User: The target is a DUF1697 domain-containing protein from Lactobacillaceae, with this sequence: MDYLLILRGINGGSYHPVKMATLRALLTAAGFVHVTSYANSGNLCFTSNQSQPACEQRIAAVLSNNFAFPINFGVFAKSAFLAELQQAPTWWDGQGNRQHMCLFKLQDYGEHDTWLHDHLAPIDQVAMTPHLIFWTVAATGNFQHSWYGQVWGTAFYRQTSTRSYRTTHKLWQLLQERTT
The starting binder is a nanobody, numbered here straight along its chain rather than by an antibody scheme: QVQLVESGGGLVQAGGSLRLSCAVSGRILSDYIIGWFRQAPGKEREFVAGIFWGSGNSYVADSAKGRFTISRDNAKNSVYLQMDSLKPEDTALYYCAAARFKFTDDPFAVGNMDYWGQGTQVTVSS

Computed backbone of the complex, before any changes:
């Protein structure tokens, strides 16, 4: 099975440095196959015959054993990610002077969905799938009043990882192009 | 273009207080974030506190929570860091930084800041 691995909060300048070549080598040594990466924000693809929870457990060990700082992450089956991205609402389209984000629910994601629905501002548009949150905010006007700007420092924020519309679709393309 | 000038650093005894000022020249848009960072000798530059310019929403790092407060003054184009109950481990060069907000995992990551001040030294004696 093919999987997507999303790491949270790495390579912010000199903060929490993770060389992608080093990470790919560590995952290959742990028995993952066809390990590739895109950009330096922690987007990786791999193949394994193990279940998603088993892959998750092994990756947690690789990260904790090889980096001096905690790295939160999520592991997503290719089939789930591709199907859930197809459920994206029509307003999440990458167009206009709006900001379109995909939040990946990480391995420690709690019960935040109801809380999030209860706290949206009028300029926020949100839709959720089992593993993804589609979030669109007007880029102009009052986006500083978006609920997204108020969630930083919360458990919800630390238990999700944000990618742009463009990056999310690039990951879709890369997963579709895998030959396993 | 934005330029940042810090002031208000100095020597203070443990338990004392200081107020740092960051004067911003140029136009600050409502989607700007402004943060205070510090760098102790031999350490990486780290986040201390940050504020959305437009809304005034703020966040203080855990190491400074309950002791430091960030605020803004729109009329003076300034951001302030009130530092109370200072400890020797607060000794550092303090920087003001600004960027347009980015929807990322860490909007106040050092690498996300577009503009930096020169820094102001804070020294806390025991």
């Amino acid at each position: 099975m093919d999987y997507l691995l999303i790491l949270r909060g790495i390579n912010g300048g000199s903060y929490h440095p993770v060389k992608m070549a080093t990470l790919r080598a560590l995952l290959t040594a742990a028995g993952f196959v066809h390990v590739t990466s895109y950009a330096n924000s922690g987007n990786l693809c791999f193949t394994s015959n193990q279940s998603q929870p088993a892959c998750e457990q092994r990756i947690a060990a690789v990260l904790s054993n090889n980096f001096a700082f905690p790295i939160n992450f999520g592991v997503f089956a290719k089939s789930a990610f591709l199907a859930e991205l197809q459920q994206a609402p029509t307003w999440w389209d990458g167009q206009g002077n709006r900001q379109h984000m995909c939040l990946f629910k990480l391995q420690d994601y709690g019960e935040h969905d109801t809380w999030l629905h209860d706290h949206l501002a009028p300029i926020d548009q949100v839709a959720m799938t089992p593993h993804l949150i589609f979030w669109t905010v007007a880029a102009t006007g009052n986006f500083q009043h978006s609920w997204y700007g108020q969630v930083w420092g919360t458990a919800f924020y630390r238990q999700t990882s944000t990618r742009s519309y463009r990056t999310t679709h690039k990951l879709w393309q890369l997963l579709q192009e895998r030959t396993t | 273009q934005v330029q940042l000038v810090e002031s208000g650093g100095g020597l203070v005894q443990a338990g004392g207080s200081l107020r740092l000022s960051c004067a911003v020249s140029g136009r600050i848009l409502s989607d700007y974030i402004i943060g205070w960072f510090r760098q102790a000798p031999g350490k990486e530059r780290e986040f201390v506190a940050g504020i959305f310019w437009g809304s005034g929403n703020s966040y203080v790092a855990d190491s400074a929570k309950g002791r430091f407060t960030i605020s803004r003054d729109n009329a003076k184009n300034s951001v302030y860091l009130q530092m109370d109950s200072l400890k020797p481990e607060d000794t550092a060069l303090y920087y003001c930084a600004a960027a347009r907000f980015k929807f990322t995992d860490d909007p106040f990551a050092v690498g996300n800041m577009d503009y930096w001040g020169q820094g102001t030294q804070v020294t806390v004696s025991s």
All structures are modelled, and every effect on binding discussed here comes from a computed interface score, not from an experiment. The first variant is Asp105→Asn, in CDR3. What does it do?

Expert: Asp105→Asn is predicted to impair binding, so the starting design remains the baseline. In that baseline, the side chain of the binder's Asp105 forms a salt bridge with the target's Arg163 and hydrogen bonds to Ser161 and to the backbones of Gly9 and Thr162. Its own backbone also bonds to Arg8 and Tyr157. Asn105 isn't placed reliably in the model, so its contacts can't be read. Asn is almost the same size but uncharged, and losing the negative charge beside Arg163 is a likely reason for the drop.

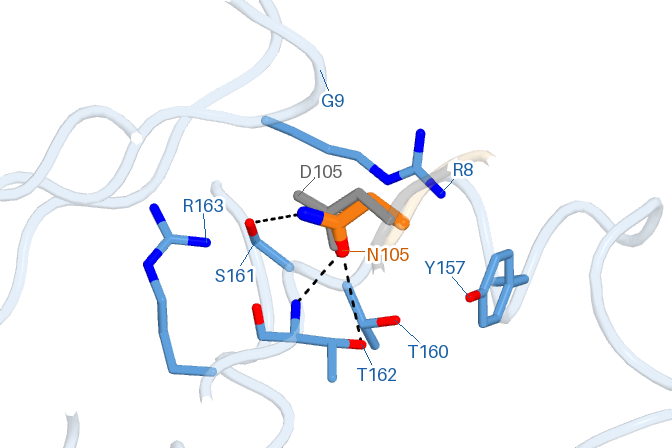
Asp105→Asn with target residues Arg8, Gly9, Tyr157, Thr160, Ser161, Thr162 and Arg163; the old side chain is gray, the new one orange and the target's residues blue. Dashes in these pictures mark polar contacts in a single prediction; the description keeps to bonds found in a majority of the models.

User: Next door in CDR3, what about Asp106→Glu?

Expert: Asp106→Glu outperforms the baseline in silico and becomes the new baseline. Asp106 makes only marginal contact with the target's Tyr15 and Tyr157. Glu106 forms a salt bridge with Arg8 and sits against Gly9 and Tyr15. Both residues are acidic, but Glu is one carbon longer, and that extra reach probably lets it engage the basic Arg8.

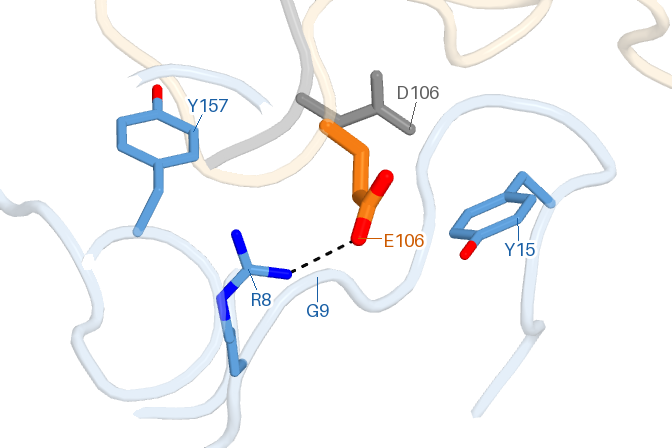
Asp106→Glu with target residues Arg8, Gly9, Tyr15 and Tyr157.

User: Now a double variant, Phe52→Leu/Glu106→Asp, which joins a CDR2 substitution to one in CDR3. How does it compare?

Expert: Phe52→Leu/Glu106→Asp is predicted to impair binding, and the baseline stands. In CDR2, Phe52 has only light contact with the target's Gln144 and Trp152, while Leu52 rests on Phe143 instead. In CDR3, Asp106 loses the salt bridge to Arg8 and the contact with Gly9, keeping a faint touch on Tyr15. The binder's Ala109 also comes away from Tyr15. The shorter acid is a plausible cause, but the pair alone can't show how much Leu52 contributes.

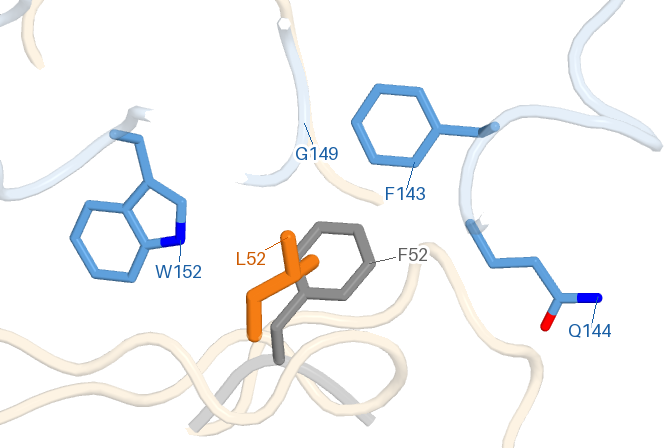
Phe52→Leu with target residues Phe143, Gln144, Gly149 and Trp152.

User: Consider Ser30→Met/Asp105→Asn, in CDR1 and CDR3. What is the result?

Expert: Ser30→Met/Asp105→Asn underperforms the baseline by a wide margin in silico and isn't adopted. Ser30 hydrogen-bonds to the target's Gln144, and Asp105 holds its salt bridge to Arg163 along with several hydrogen bonds. Neither replacement is modelled with enough certainty to say what it touches. Met can't replace a hydroxyl as a hydrogen-bonding partner and Asn carries no charge, so both changes may contribute; their shares can't be separated.

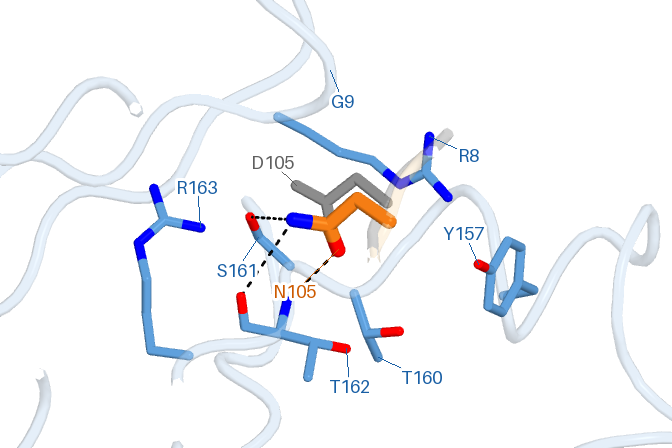
Asp105→Asn, from the variant with Ser30→Met, with target residues Arg8, Gly9, Tyr157, Thr160, Ser161, Thr162 and Arg163.

User: And Phe103→Pro/Gly111→Asp, both in CDR3?

Expert: Phe103→Pro/Gly111→Asp is predicted to impair binding, so the baseline is unchanged. Pro103 still touches the target's Met101 and Tyr148, as Phe103 does, and adds Phe143. At the other site, Gly111 shares a backbone-to-backbone hydrogen bond with the target's Gly12; Asp111 gives that up and leans on Gly13. Binder residues Asp31 and Ala109 also lose their contacts with Phe143 and Tyr15. The missing backbone bond may matter, though the smaller, non-aromatic Pro could be at fault too.

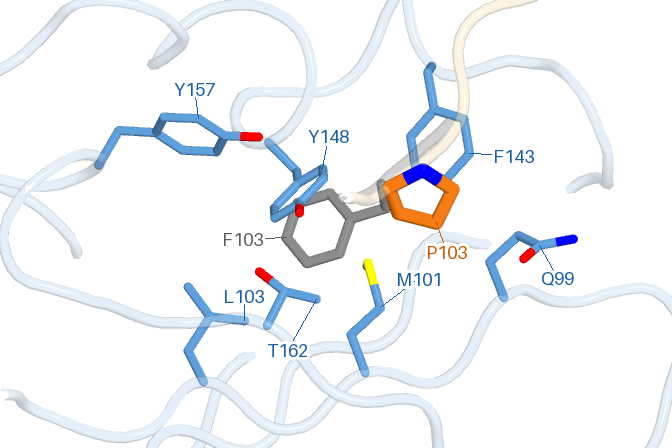
Phe103→Pro with target residues Gln99, Met101, Leu103, Phe143, Tyr148, Tyr157 and Thr162.

User: What happens with Tyr59→Phe/Gly111→Asp, in CDR2 and CDR3?

Expert: Tyr59→Phe/Gly111→Asp underperforms in silico, leaving the baseline in place. Phe59 keeps the contact that Tyr59 has with the target's Trp152. Asp111 touches Gly12 and Gly13 and hydrogen-bonds to the backbone of Ser14, but the backbone bond between Gly111 and Gly12 is gone. The new contacts evidently don't make up for whatever is lost. That points towards position 111, without clearing the loss of Tyr59's hydroxyl.

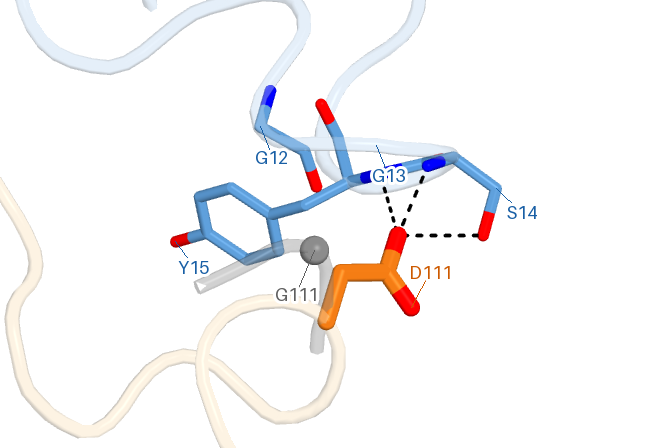
Gly111→Asp with target residues Gly12, Gly13, Ser14 and Tyr15.

User: Phe101→Val trims an aromatic ring in CDR3. What is its effect?

Expert: Phe101→Val leaves predicted binding about level with the baseline, so it isn't carried forward. Phe101 lies against the target's Tyr148; the smaller Val101 meets Phe143 instead, and the backbone of the binder's Thr104 gains a hydrogen bond to Tyr148. Val is still nonpolar, which probably suits these aromatic neighbours well enough to offset the lost ring.

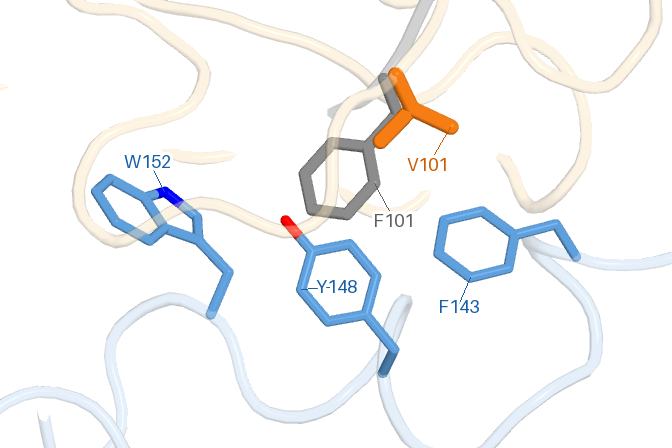
Phe101→Val with target residues Phe143, Tyr148 and Trp152.

User: What about Thr104→Ile, also in CDR3?

Expert: Thr104→Ile is predicted to improve binding and becomes the new baseline. The backbone of residue 104 keeps its hydrogen bond to the target's Tyr157 and adds one to Tyr148. Nearby, the binder's Phe103 gains contact with Val137, while Asp31 loses Phe143. No contact by the Ile side chain itself is listed, so the explanation is incomplete; a more nonpolar residue may simply suit this largely hydrophobic part of CDR3.

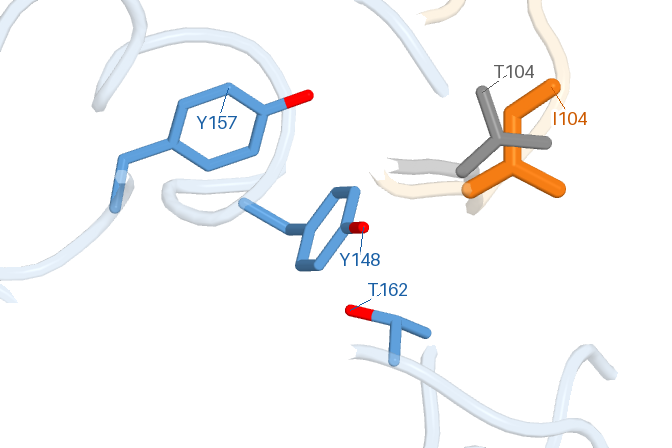
Thr104→Ile with target residues Tyr148, Tyr157 and Thr162.

User: Take Asp31→Asn/Phe52→Leu, in CDR1 and CDR2. How does this pair fare?

Expert: Asp31→Asn/Phe52→Leu outperforms the baseline in silico, and both substitutions are carried forward. Asp31 only grazes the target's Phe143 and Gln144, whereas Asn31 sits firmly against Phe143. Leu52 retains Phe52's contacts with Gln144 and Trp152 but drops Gly149. The binder's Asn57 also picks up Gln150. An uncharged residue is probably easier to place against the Phe143 ring, but the gain belongs to the pair, since neither change is tested alone.

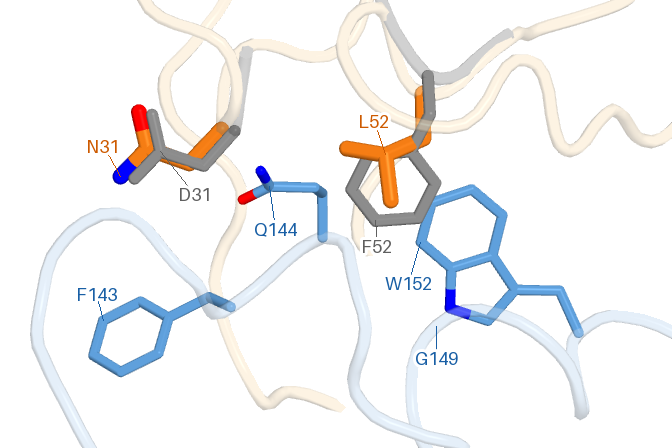
Asp31→Asn and Phe52→Leu with target residues Phe143, Gln144, Gly149 and Trp152.

User: Now Phe101→Leu/Asp105→Thr, both in CDR3. What is predicted?

Expert: Phe101→Leu/Asp105→Thr is predicted to impair binding severely, and the baseline is kept. Phe101 now contacts the target's Tyr148, Gly149 and Trp152, while Asp105 keeps its salt bridge to Arg163 and its hydrogen bonds around Gly9, Ser161 and Thr162. Neither new residue has a dependable position in the model. Thr has no charge to pair with Arg163, which is a likely part of the cost, though the contribution of Leu101 remains open.

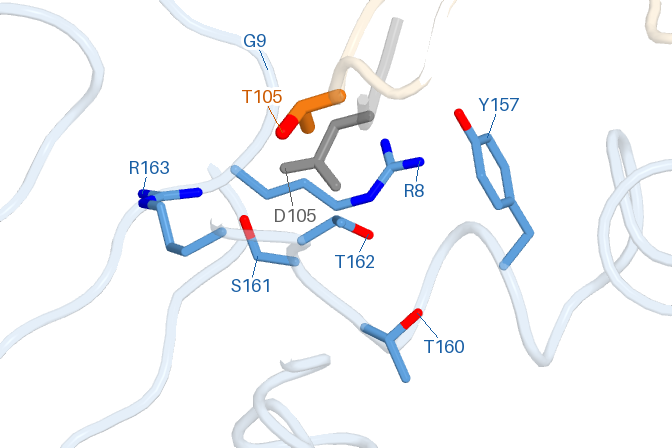
Asp105→Thr with target residues Arg8, Gly9, Tyr157, Thr160, Ser161, Thr162 and Arg163.

User: Gly111→Thr changes the CDR3 glycine on its own. What follows?

Expert: Gly111→Thr underperforms the baseline in silico and is dropped. The backbone hydrogen bond between Gly111 and the target's Gly12 disappears, and Thr111 merely grazes Asn11. Other binder contacts go as well: Asp105's bond to the Gly9 backbone, Glu106's contact with Tyr15 and Ala109's with Gly12. With no second substitution involved, the likeliest reading is that a side chain at 111 crowds a close backbone approach.

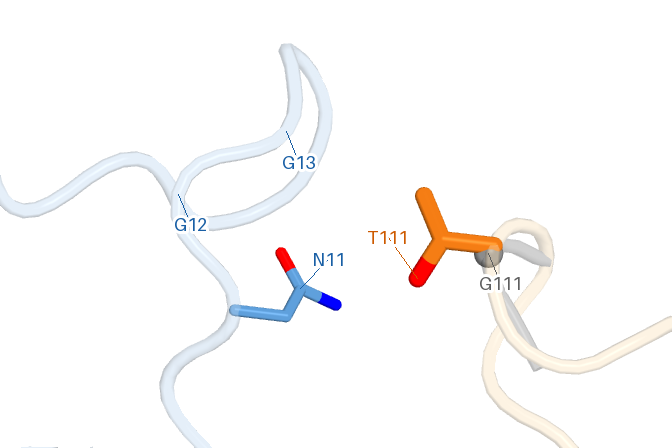
Gly111→Thr with target residues Asn11, Gly12 and Gly13.

User: Phe103→Ile swaps one hydrophobic residue for another in CDR3. Does binding hold up?

Expert: No: Phe103→Ile is predicted to impair binding severely, so the baseline stays. Phe103 touches the target's Gln99, Met101, Val137, Phe143 and Tyr148; Ile103 keeps Gln99, Met101 and Tyr148 but loses the other two. Binder residues Ser55, Asn57 and Ala109 lose contacts with Gln144, Gln150 and Gly12, and a new contact between Phe101 and Phe143 doesn't compensate. Ile is hydrophobic but smaller and not aromatic, so it probably fills this broad patch less well.

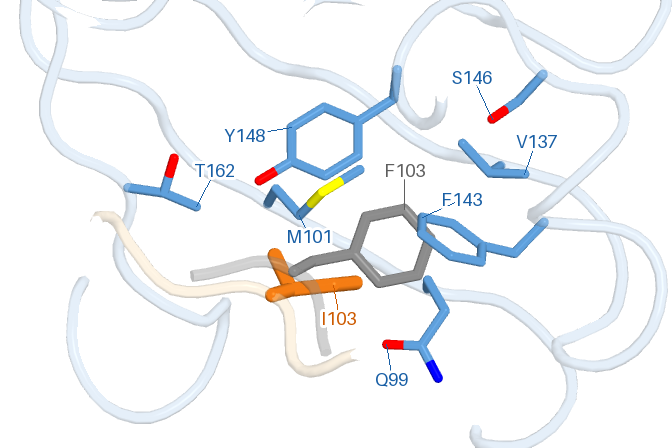
Phe103→Ile with target residues Gln99, Met101, Val137, Phe143, Ser146, Tyr148 and Thr162.

User: How does Asp105→Asn do on the present baseline, as a single substitution?

Expert: On this baseline, Asp105→Asn underperforms by a large margin in silico and is rejected. Here Asn105 can be placed, and much survives: the backbone bonds to the target's Arg8 and Tyr157, and the side-chain bonds to Ser161 and the Thr162 backbone. What goes is the salt bridge with Arg163 and the bond to the Gly9 backbone. With so much else retained, the missing charge is the most probable cause.

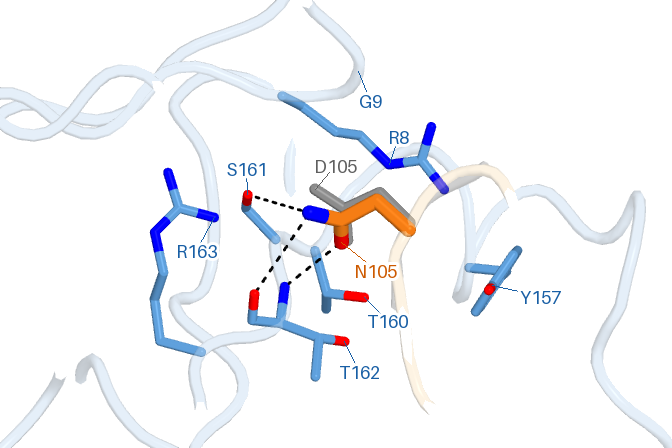
Asp105→Asn on the later baseline with target residues Arg8, Gly9, Tyr157, Thr160, Ser161, Thr162 and Arg163.

User: What about Gly54→Leu/Tyr59→Glu, both in CDR2?

Expert: Gly54→Leu/Tyr59→Glu is predicted to impair binding severely, leaving the baseline as it is. Leu54 gains firmer contact with the target's Gln144 than Gly54 has. Glu59 still touches Trp152 but loses Gly153. Elsewhere on the binder, Ser30 loses its hydrogen bond to Gln144, Asn57 its contact with Gln150, and Phe101 exchanges Trp152 for Phe143. A negative charge against nonpolar Trp152 is a reasonable suspect, but Leu54 may share the blame.

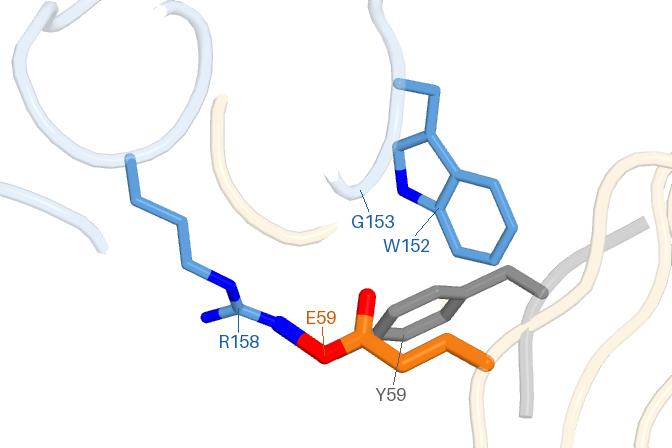
Tyr59→Glu with target residues Trp152, Gly153 and Arg158.

User: And Tyr59→Thr alone, at that same CDR2 position?

Expert: Tyr59→Thr makes practically no difference to predicted binding, so the baseline isn't replaced. Thr59 keeps contact with the target's Trp152 but, like Glu59, loses Gly153, and the hydrogen bond from the binder's Ser30 to Gln144 is lost too. Those losses appear affordable here. Small and uncharged, Thr probably sits acceptably beside Trp152, so the Tyr ring doesn't look essential.

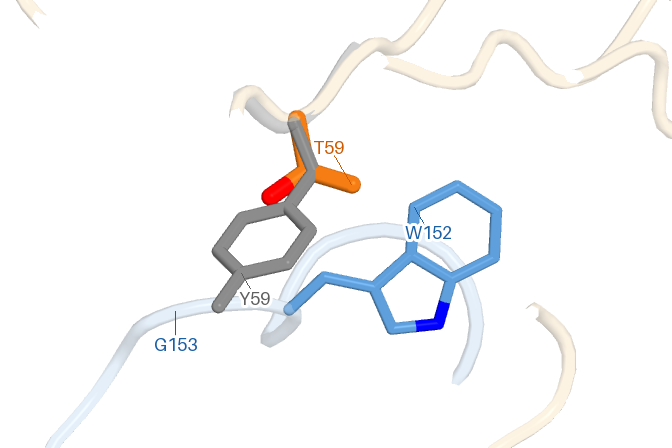
Tyr59→Thr with target residues Trp152 and Gly153.

User: Phe101→Asp puts a charge in CDR3. How is it ranked?

Expert: Phe101→Asp is predicted to impair binding, and the baseline holds. Asp101 hydrogen-bonds to the target's Gln144 and Tyr148 and touches Phe143, but the contacts of Phe101 with Gly149 and Trp152 vanish. In CDR2, Leu52 also leaves Trp152 and Asn57 leaves Gln150, even as the backbones of the binder's Tyr32 and Gly54 gain hydrogen bonds. The cost of burying a charge among aromatic residues probably outweighs the added polar contacts.

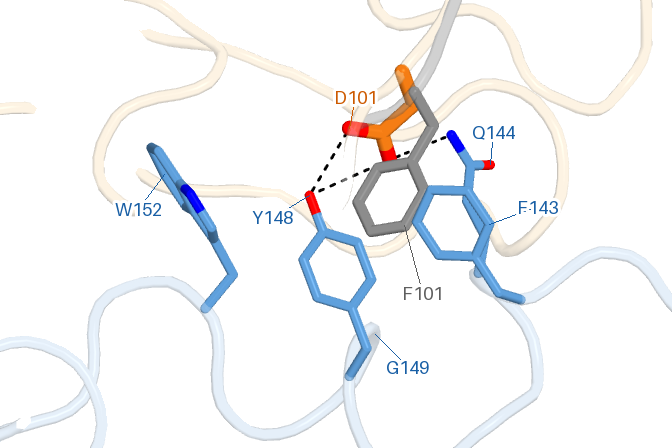
Phe101→Asp with target residues Phe143, Gln144, Tyr148, Gly149 and Trp152.

User: What does Leu52→Phe/Glu106→Asp do, in CDR2 and CDR3?

Expert: Leu52→Phe/Glu106→Asp falls far below the baseline in silico and isn't taken up. Phe52 keeps the target's Gln144 but trades Trp152 for Gly149. Asp106 does hold the salt bridge to Arg8 in this model, yet loses Gly9 and Tyr15. The binder's Ser30, Phe101 and Ile104 each lose a contact as well. The shorter Asp probably fills less of the space beside Tyr15, but the two substitutions can't be weighed separately.

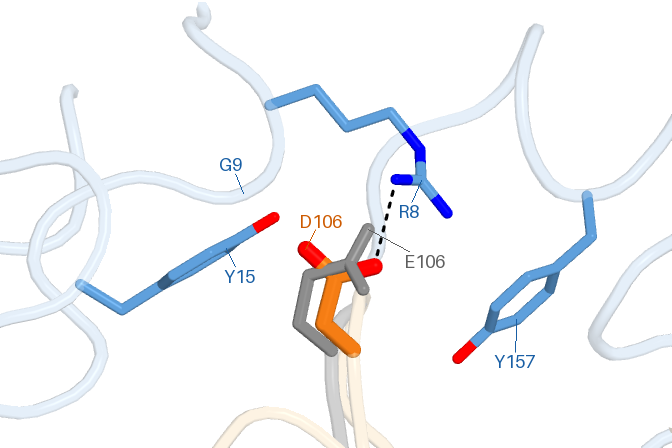
Glu106→Asp with target residues Arg8, Gly9, Tyr15 and Tyr157.

User: Consider Phe108→Trp, in CDR3. Does the larger ring matter?

Expert: Hardly: Phe108→Trp performs about as well as the baseline in silico and isn't adopted. Both side chains rest on the target's Trp152. The binder's Phe101 gains Phe143, while Ser55 loses Gln144. Either aromatic residue seems to suit this nonpolar surface, with no evident benefit from extra size.

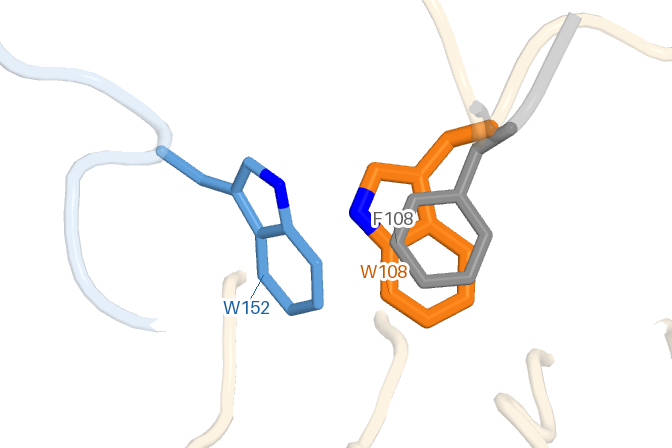
Phe108→Trp with target residue Trp152.

User: Which design is the overall best, then?

Expert: It is the baseline set by Asp31→Asn/Phe52→Leu, which also carries Asp106→Glu and Thr104→Ile. Its predicted binding is far better than that of the starting design, and its interface is modelled with confidence. Its sequence is: QVQLVESGGGLVQAGGSLRLSCAVSGRILSNYIIGWFRQAPGKEREFVAGILWGSGNSYVADSAKGRFTISRDNAKNSVYLQMDSLKPEDTALYYCAAARFKFIDEPFAVGNMDYWGQGTQVTVSS

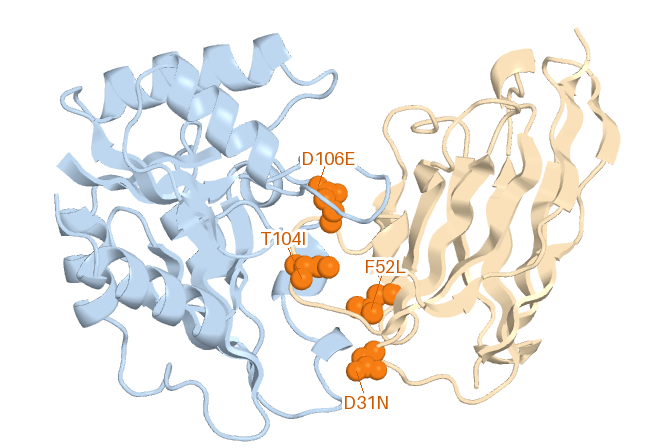
The whole final complex, with the target pale blue, the binder pale orange and the side chains that differ from the start shown as orange spheres.

User: What does this target want from a binder?

Expert: The predictions favor a CDR3 that pairs acidic residues with the target's basic ones and sets hydrophobic residues against its aromatic surface. Position 105 calls for Asp, facing Arg163, Ser161 and the backbones of Gly9 and Thr162. Asn is impaired there even on its own, and Thr fares badly in a pair. Position 106 favors Glu, which reaches Arg8, Gly9 and Tyr15; both variants that shorten it to Asp lose ground, though each also changes position 52.

Position 103 wants a large aromatic side chain for the patch formed by Gln99, Met101, Val137, Phe143 and Tyr148. Phe does this, Ile alone is much worse, and Pro is worse in a pair. Ile is favored over Thr at 104, for reasons the contacts only partly show. Gly111 is best left alone: Thr costs predicted binding by itself, and Asp does so in two different pairs, each time without the backbone bond to Gly12.

Around Trp152 there is more freedom. Phe and Trp are equivalent at 108, and Tyr and Thr at 59. Glu at 59 is best avoided, with the caution that it is tested only alongside Leu54. At 101, Val matches Phe on an earlier baseline, whereas Asp is unfavorable; the lesson is to stay nonpolar, with Leu unresolved.

Asn31 and Leu52 are favored together, against Phe143 and against Gln144 and Trp152, but their separate worth is unknown. Ser30 can hydrogen-bond to Gln144, yet Tyr59→Thr loses that bond at no clear cost, so its importance is uncertain. Above all, the predictions advise against removing the charge at 105, shrinking the ring at 103, adding a side chain at 111 or placing a charge at 101.